The target was the ribosomal processing cysteine protease Prp from Vagococcus.

Target sequence: MIDVAFTHNKQHQIVAFEMSGHAGSGPCGYDIVCAACSALSINTVNSISQLANFDLIVEVDDGYLFATLPEDITKEQLKISQILLSSLLIGLDEIEKEYSQFIQVTKN

Starting nanobody (VHH), numbered sequentially along the chain: QVQLVESGGGLVQAEGSLRLSCLVSGDTSWIFHEGWYRQAPGKQREFVARINILGRAHYADSVRGRFTISKDNSKKTLYLQMGSLQPEDTAVYYCRLIYGREYWGQGTQVTVSS

The two are predicted to dock like this:
Amino acid sequence: MIDVAFTHNKQHQIVAFEMSGHAGSGPCGYDIVCAACSALSINTVNSISQLANFDLIVEVDDGYLFATLPEDITKEQLKISQILLSSLLIGLDEIEKEYSQFIQVTKN
Amino acid sequence: QVQLVESGGGLVQAEGSLRLSCLVSGDTSWIFHEGWYRQAPGKQREFVARINILGRAHYADSVRGRFTISKDNSKKTLYLQMGSLQPEDTAVYYCRLIYGREYWGQGTQVTVSS
């Protein structure tokens, strides 16, 4: 199972997300749930870098991704990041609806 | 402002046990990525253990099965229970926290004698 967690601040903005585990939705190299979650997450990290002009603080390991907003970003950078992070959450929520036995999304 | 203070280091015999503590103070109103690192003399700082925002632990291969990371949110304290200690575990142990930036404690010395 893939566990996904989004952390919100007091202003209800997404400040971090984390993914851990493996879906087990197919044989090695054909796990479509893992592939979809990885593609969405990688695209979000890269899109924030290219479109908001700052990098998330990221930690990556086998079967693990943690990403969080750095301090001292501008209001415009925060705005763009919230759109992109919300897009990630929307995508992962839809995967969870279809594949609930392989992925769980927690919103903190 | 976030501050980290490690304690519980010391001298211990091989095969012994030690429990490290890291007290987190300051404005920490949301869940963090927390962990322990260590640095032996003349070596680069290396990962030991982390606890993720879902409370799941991950360990370096060299300590898996011997060390246990945990936290007590009510005491704002991160722990590292170290068992079956060997001389190669001798290092300064640092706690680390990511909250808008990377925070490190001052470190606590662990010395394992043969």

None of these binders was made or assayed, so every structure and every effect on binding is a prediction.

The first candidate carried G100->N in the binder's CDR3, and computed binding went down. In the starting design, G100 formed a backbone-to-backbone hydrogen bond with E71, in a loop of the target. With asparagine, the model could not place the binder reliably. Glycine can adopt backbone angles that are costly for other residues, and CDR3 may have relied on that freedom. The starting design remained the current lead.

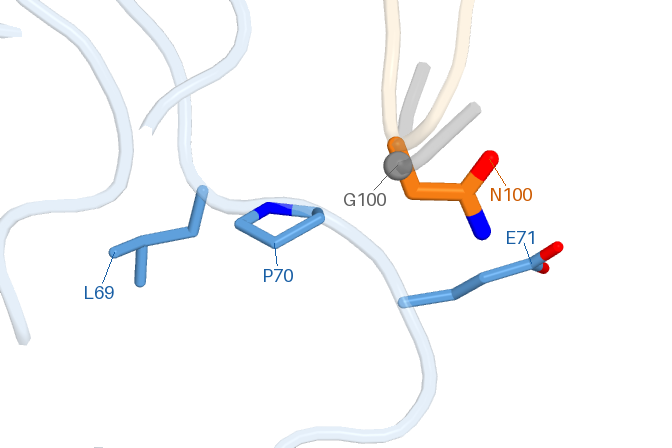
G100->N beside target L69, P70 and E71, with the old side chain in gray, the new one in orange and the target's residues in blue. Throughout, dashed lines are the polar contacts of just the one model drawn; the text follows the consensus of the predictions, so the two can differ.

G100->S, at the same position, was predicted to weaken binding. The glycine's hydrogen bond to target E71 again gave way to an uncertain pose. Serine is small, so its failure to substitute suggested that even a modest side chain carried a cost here.

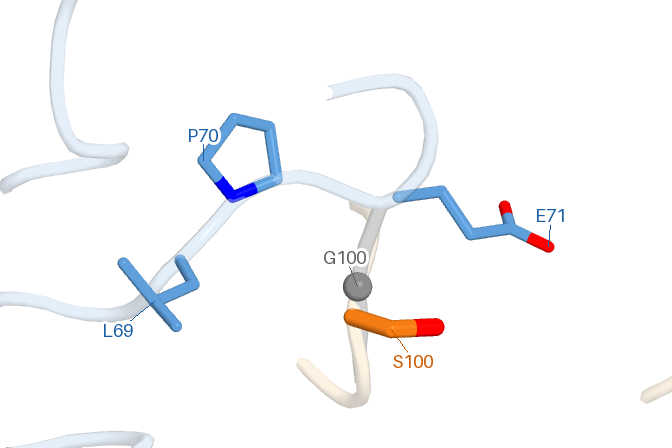
G100->S with target residues L69, P70 and E71.

With S29->D in CDR1, predicted affinity increased. The serine had only grazed K10, in another target loop, and the aspartate did the same, so no new contact explained the gain. A negative charge near a lysine can be favorable without close pairing, which may have helped. This candidate became the current lead.

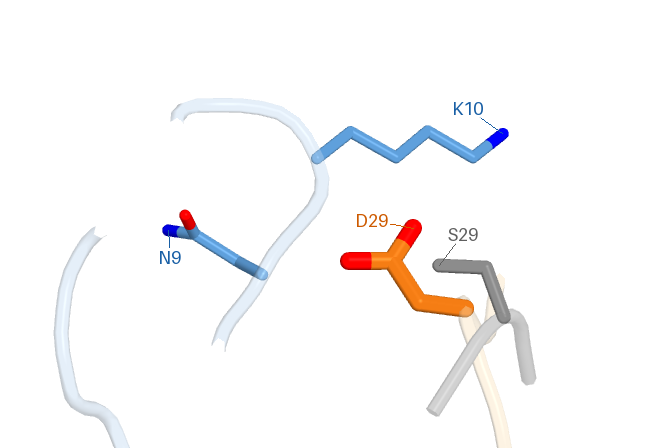
S29->D near the target's N9 and K10.

The CDR3 swap I98->L made the nanobody less likely to bind, by the model. Isoleucine had rested against I57 and F66, a hydrophobic patch on the target's strands, and leucine touched the same residues. The side chains are equal in size but branch at different points, so a subtle difference in fit was possible, though the contacts did not reveal one. I98 was retained.

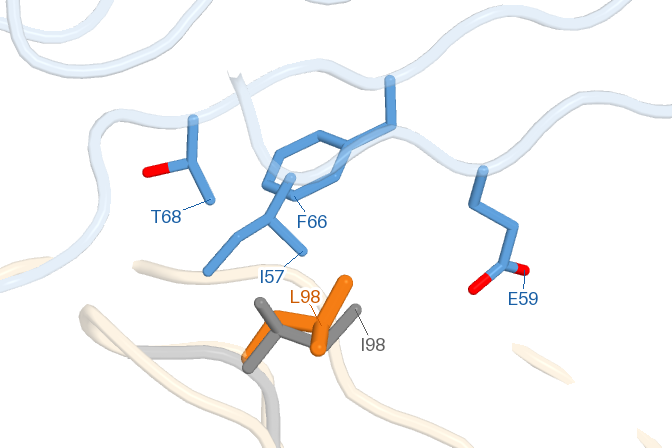
I98->L with target I57, E59, F66 and T68.

Next came G100->A, and computed binding went down sharply. The current lead had the backbone hydrogen bond from G100 to target E71, whereas the alanine candidate had no trustworthy pose. Alanine adds only a methyl group, which pointed more toward the loss of glycine's backbone freedom than toward the polarity of the earlier replacements.

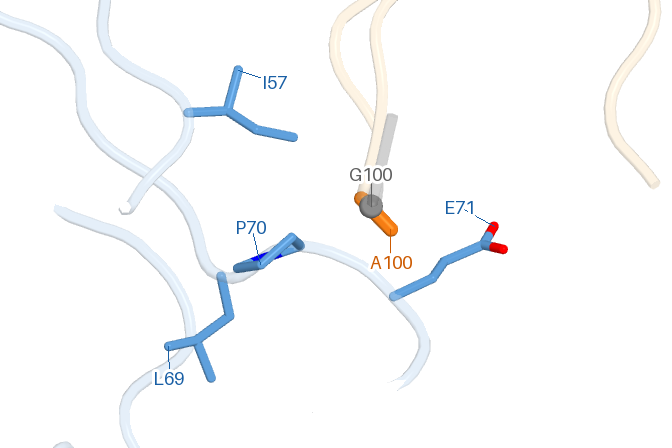
G100->A alongside target I57, L69, P70 and E71.

G100->S, now in the presence of binder D29, was predicted to destabilize the complex severely. As before, the model could not settle on a binding arrangement once the glycine bonded to target E71 had been replaced. The aspartate in CDR1 did not make serine acceptable in CDR3.

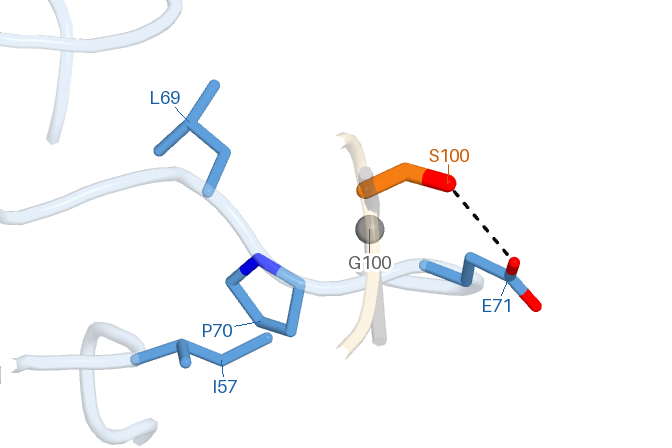
G100->S with the target's I57, L69, P70 and E71.

For H33->A in CDR1, predicted affinity decreased steeply. The histidine had hydrogen-bonded to target Y64 and lain against both Y64 and F66. Its ring suited that surface, offering polar nitrogens and a flat face for aromatic neighbors. Alanine has neither, which plausibly accounted for the loss, although its pose was too uncertain to inspect. H33 stayed.

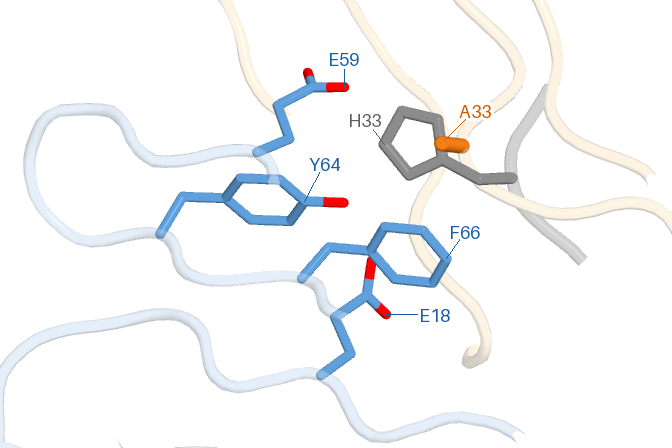
H33->A with target E18, E59, Y64 and F66.

The swap N52->L in CDR2 was predicted to strengthen binding. Asparagine had hydrogen-bonded to target E18 in the starting design, but in the current lead it merely pressed against that residue. Leucine kept this packing and also reached target Y64. A nonpolar side chain probably made better use of a spot between a glutamate's carbon chain and a tyrosine ring. The current lead now carried D29 and L52.

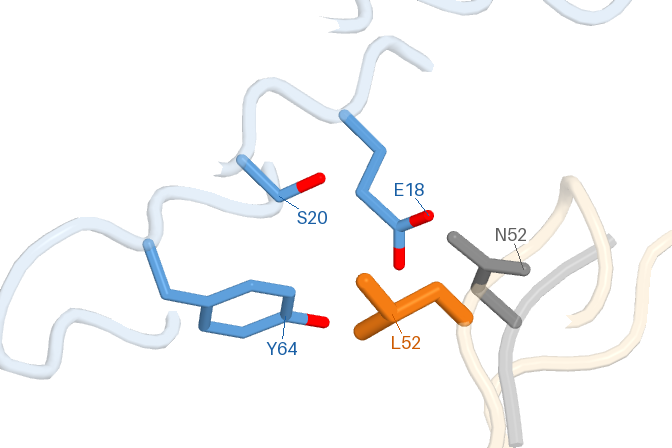
N52->L near target E18, S20 and Y64.

On this background, I98->L left computed binding essentially unchanged. Leucine again covered target I57 and F66 as isoleucine had, while elsewhere binder H33 lost a hydrogen bond that it made to target E59 in the current lead. Taken with the earlier attempt, this suggested that leucine could fill the site but offered no advantage. The swap was not carried forward.

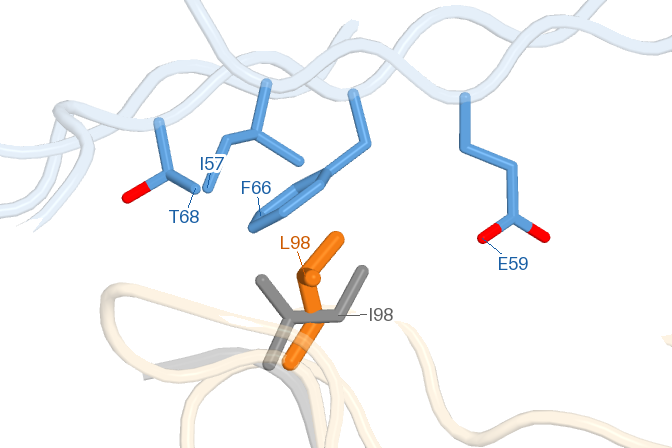
I98->L beside the target's I57, E59, F66 and T68.

The candidate with G100->L was less likely to bind, by the model. Here a pose was resolved: leucine preserved the backbone hydrogen bond to target E71 and added packing against it, and binder F32 came into contact with target A16, F66 and T68. However, binder Y37, in the framework, lost its hydrogen bond to target E59, and binder R50 no longer lay against target Y64. A side chain could therefore fit at position 100, but apparently by shifting the interface at the expense of other contacts.

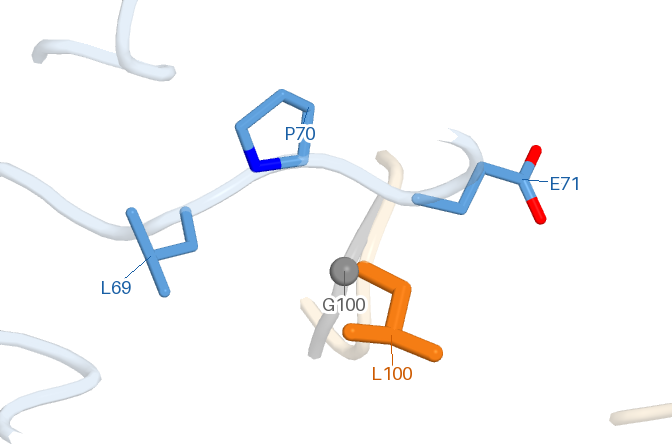
G100->L with target L69, P70 and E71.

Predicted affinity decreased with G100->R. Arginine also kept the backbone bond and leaned on target E71, but formed no salt bridge with it despite their opposite charges. Binder F32 gained contact with target A16 and F66, while binder Y37 lost its bond to target E59 and binder R50 lost its salt bridges to target E59 and D61. As with leucine, the local gain seemed to be outweighed by disruption farther away, and glycine was kept.

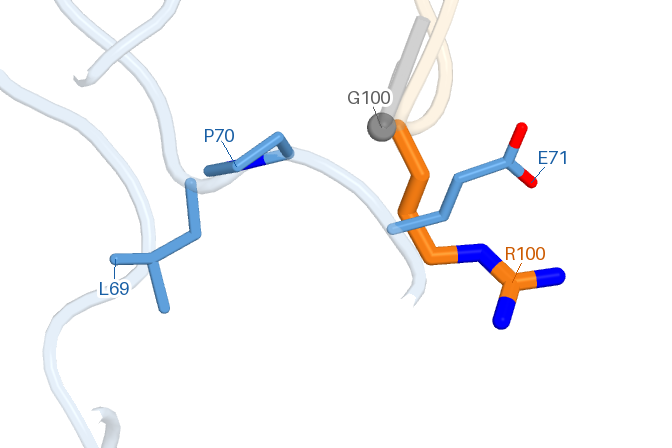
G100->R next to target L69, P70 and E71.

Enlarging a CDR2 side chain with L52->F was predicted to destabilize the complex. Phenylalanine met the same target residues as leucine, E18 and Y64. Elsewhere, binder D29 gained packing and a salt bridge with target K10, but binder I53 left target A5 and binder Y37 lost its hydrogen bond to target E59. The larger, rigid ring may have nudged the nanobody out of its preferred seating, so L52 remained.

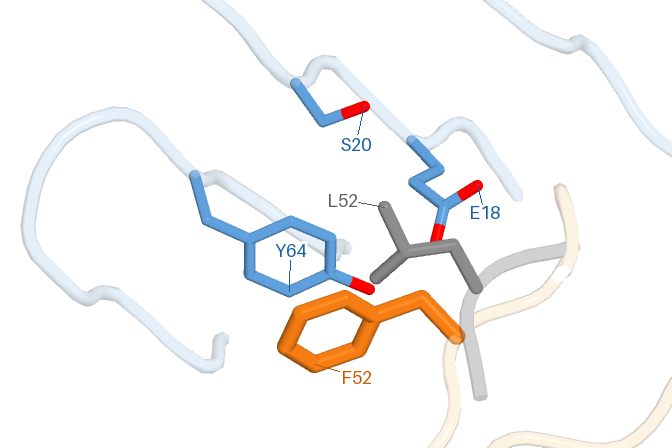
L52->F with the target's E18, S20 and Y64.

Y103->P, at the end of CDR3, made the candidate far less likely to bind, by the model. The tyrosine had only brushed target E71, and the proline version could not be positioned with confidence. So light a contact hardly explained so large an effect. Proline restricts the backbone and lacks an amide hydrogen, so it may have distorted the loop that presented binder I98, G100 and R101 to the target.

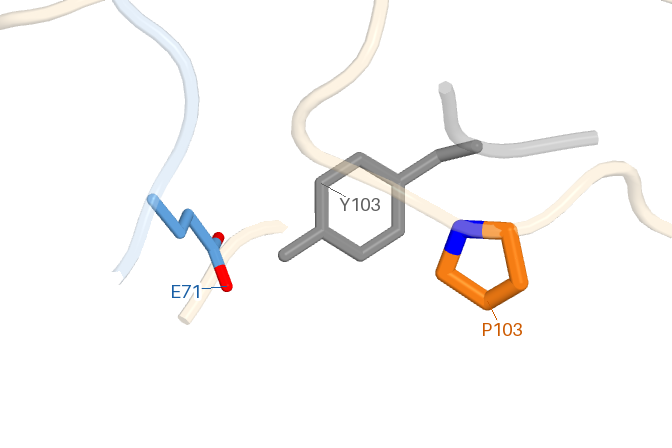
Y103->P near target E71.

When I31->D was introduced into CDR1, computed binding went up. Neither isoleucine nor aspartate made a persistent contact with the target, but the neighboring binder residue W30 gained packing against target N9. The benefit was probably indirect, with the smaller, charged side chain letting CDR1 settle in a way that suited the tryptophan. D31 joined D29 and L52 in the current lead.

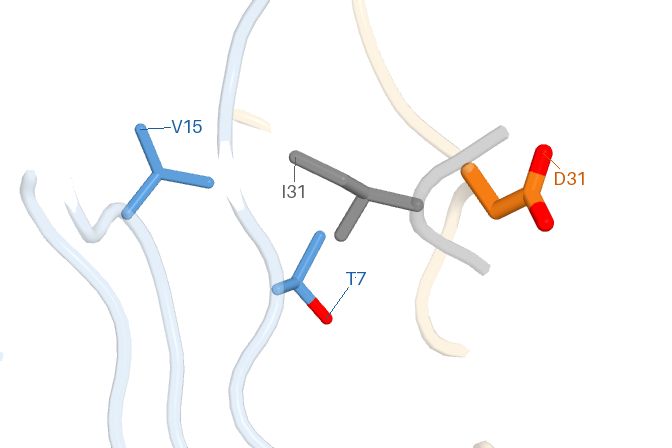
I31->D with target T7 and V15.

H33->A was applied to this lead and was predicted to weaken binding. Histidine had been hydrogen-bonding to target E59 and Y64 while resting on F66. This time alanine gave an interpretable pose, in which only the F66 contact survived. That supported the inference that the histidine's polar ring supplied something a small nonpolar group could not, and H33 was retained.

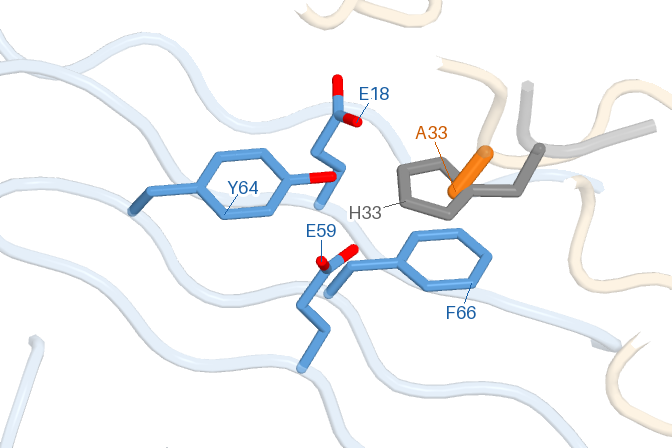
H33->A beside the target's E18, E59, Y64 and F66.

The swap Y99->L in CDR3 brought a decrease in predicted affinity. Neither residue had a stable contact with the target, yet binder W30 lost its packing against target T7 and N9. The tyrosine may have helped to support CDR1 from within the nanobody. As at position 31, a residue that did not itself engage the target appeared to matter through W30. Y99 stayed in place.

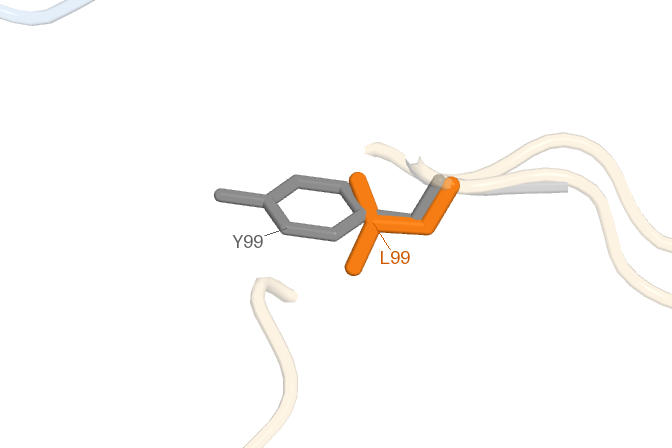
Y99->L, with no target residue close enough to be drawn.

G100->V was predicted to destabilize the complex greatly. In place of the glycine's well-defined backbone bond to target E71, the model returned no dependable pose. Valine branches right next to the backbone and is poorly suited to many of the shapes glycine allows. Small, large, polar and nonpolar replacements had all fared worse, consistent with a preference for glycine's backbone geometry.

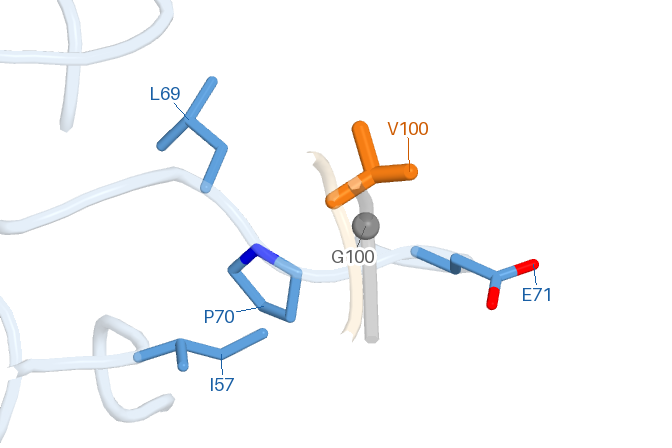
G100->V with target I57, L69, P70 and E71.

With R50->W in CDR2, computed binding went down a long way. Arginine had formed salt bridges with target E59 and D61 and packed against Y64. Tryptophan touched all of these but could not pair with the negative charges. Binder H58 gained a hydrogen bond to target D61 and binder R96 gained packing on target E59, but binder H33 lost its bond to E59 and binder L54 lost contact with target D3. The binder's E102 also came close to target E59, putting like charges together. Covering this acidic patch with a bulky neutral ring was probably a poor substitute for balancing its charge, and the swap was dropped.

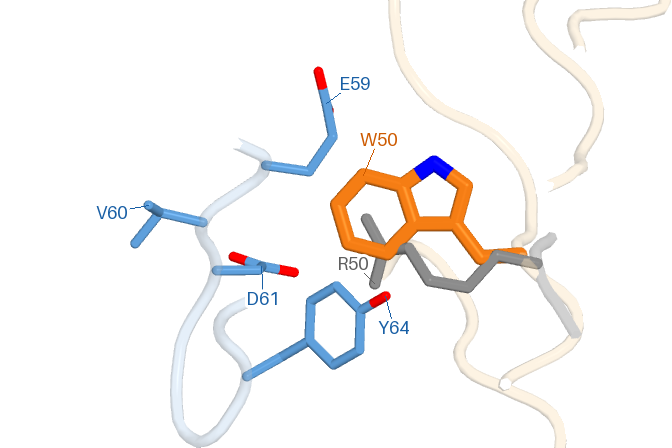
R50->W with the target's E59, V60, D61 and Y64.

The best design overall combined S29->D, N52->L and I31->D. It had a confidently modelled interface and was predicted to bind far more strongly than the starting nanobody.

Final sequence: QVQLVESGGGLVQAEGSLRLSCLVSGDTDWDFHEGWYRQAPGKQREFVARILILGRAHYADSVRGRFTISKDNSKKTLYLQMGSLQPEDTAVYYCRLIYGREYWGQGTQVTVSS

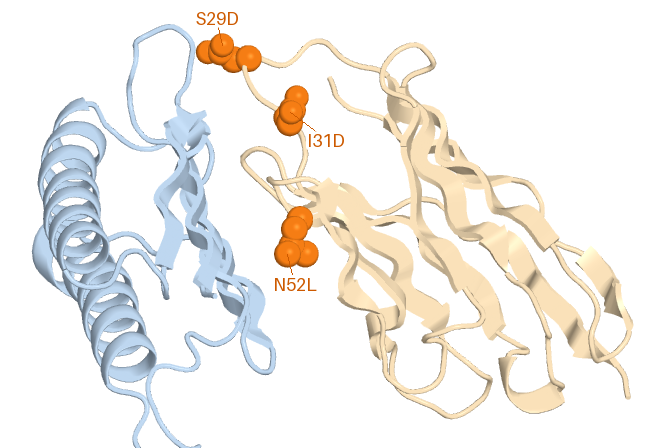
The final complex, with the target in pale blue, the binder in pale orange and the side chains that differ from the start as orange spheres.

On this target, the predictions favored positive and hydrogen-bonding groups facing the acidic E59 and D61. Binder R50 paired with both, while binder R96, H33 and Y37 converged on E59, with H33 also engaging target Y64 and F66. Medium-sized hydrophobic side chains suited the surrounding strands: leucine at binder position 52 against target E18 and Y64, and isoleucine at 98 against target I57 and F66. Binder I53 and L54 packed around target A5, and binder R56 and R101 formed salt bridges with target D3 and E71 respectively, although these binder positions were never varied.

At the target's loops, the model preferred glycine at binder position 100 for the backbone bond to target E71, and aspartate at 29, which in the final design touched target N9 and K10 and hydrogen-bonded to the K10 backbone. Binder W30 lay on target T7, N9 and V15, apparently helped by aspartate at 31 and tyrosine at 99. The changes to avoid in the binder, by these predictions, were any of the tested side chains at 100, proline at 103, alanine at 33, leucine at 99, a bulky ring at 52, and above all at the acidic patch, trading the charge of R50 for bulk.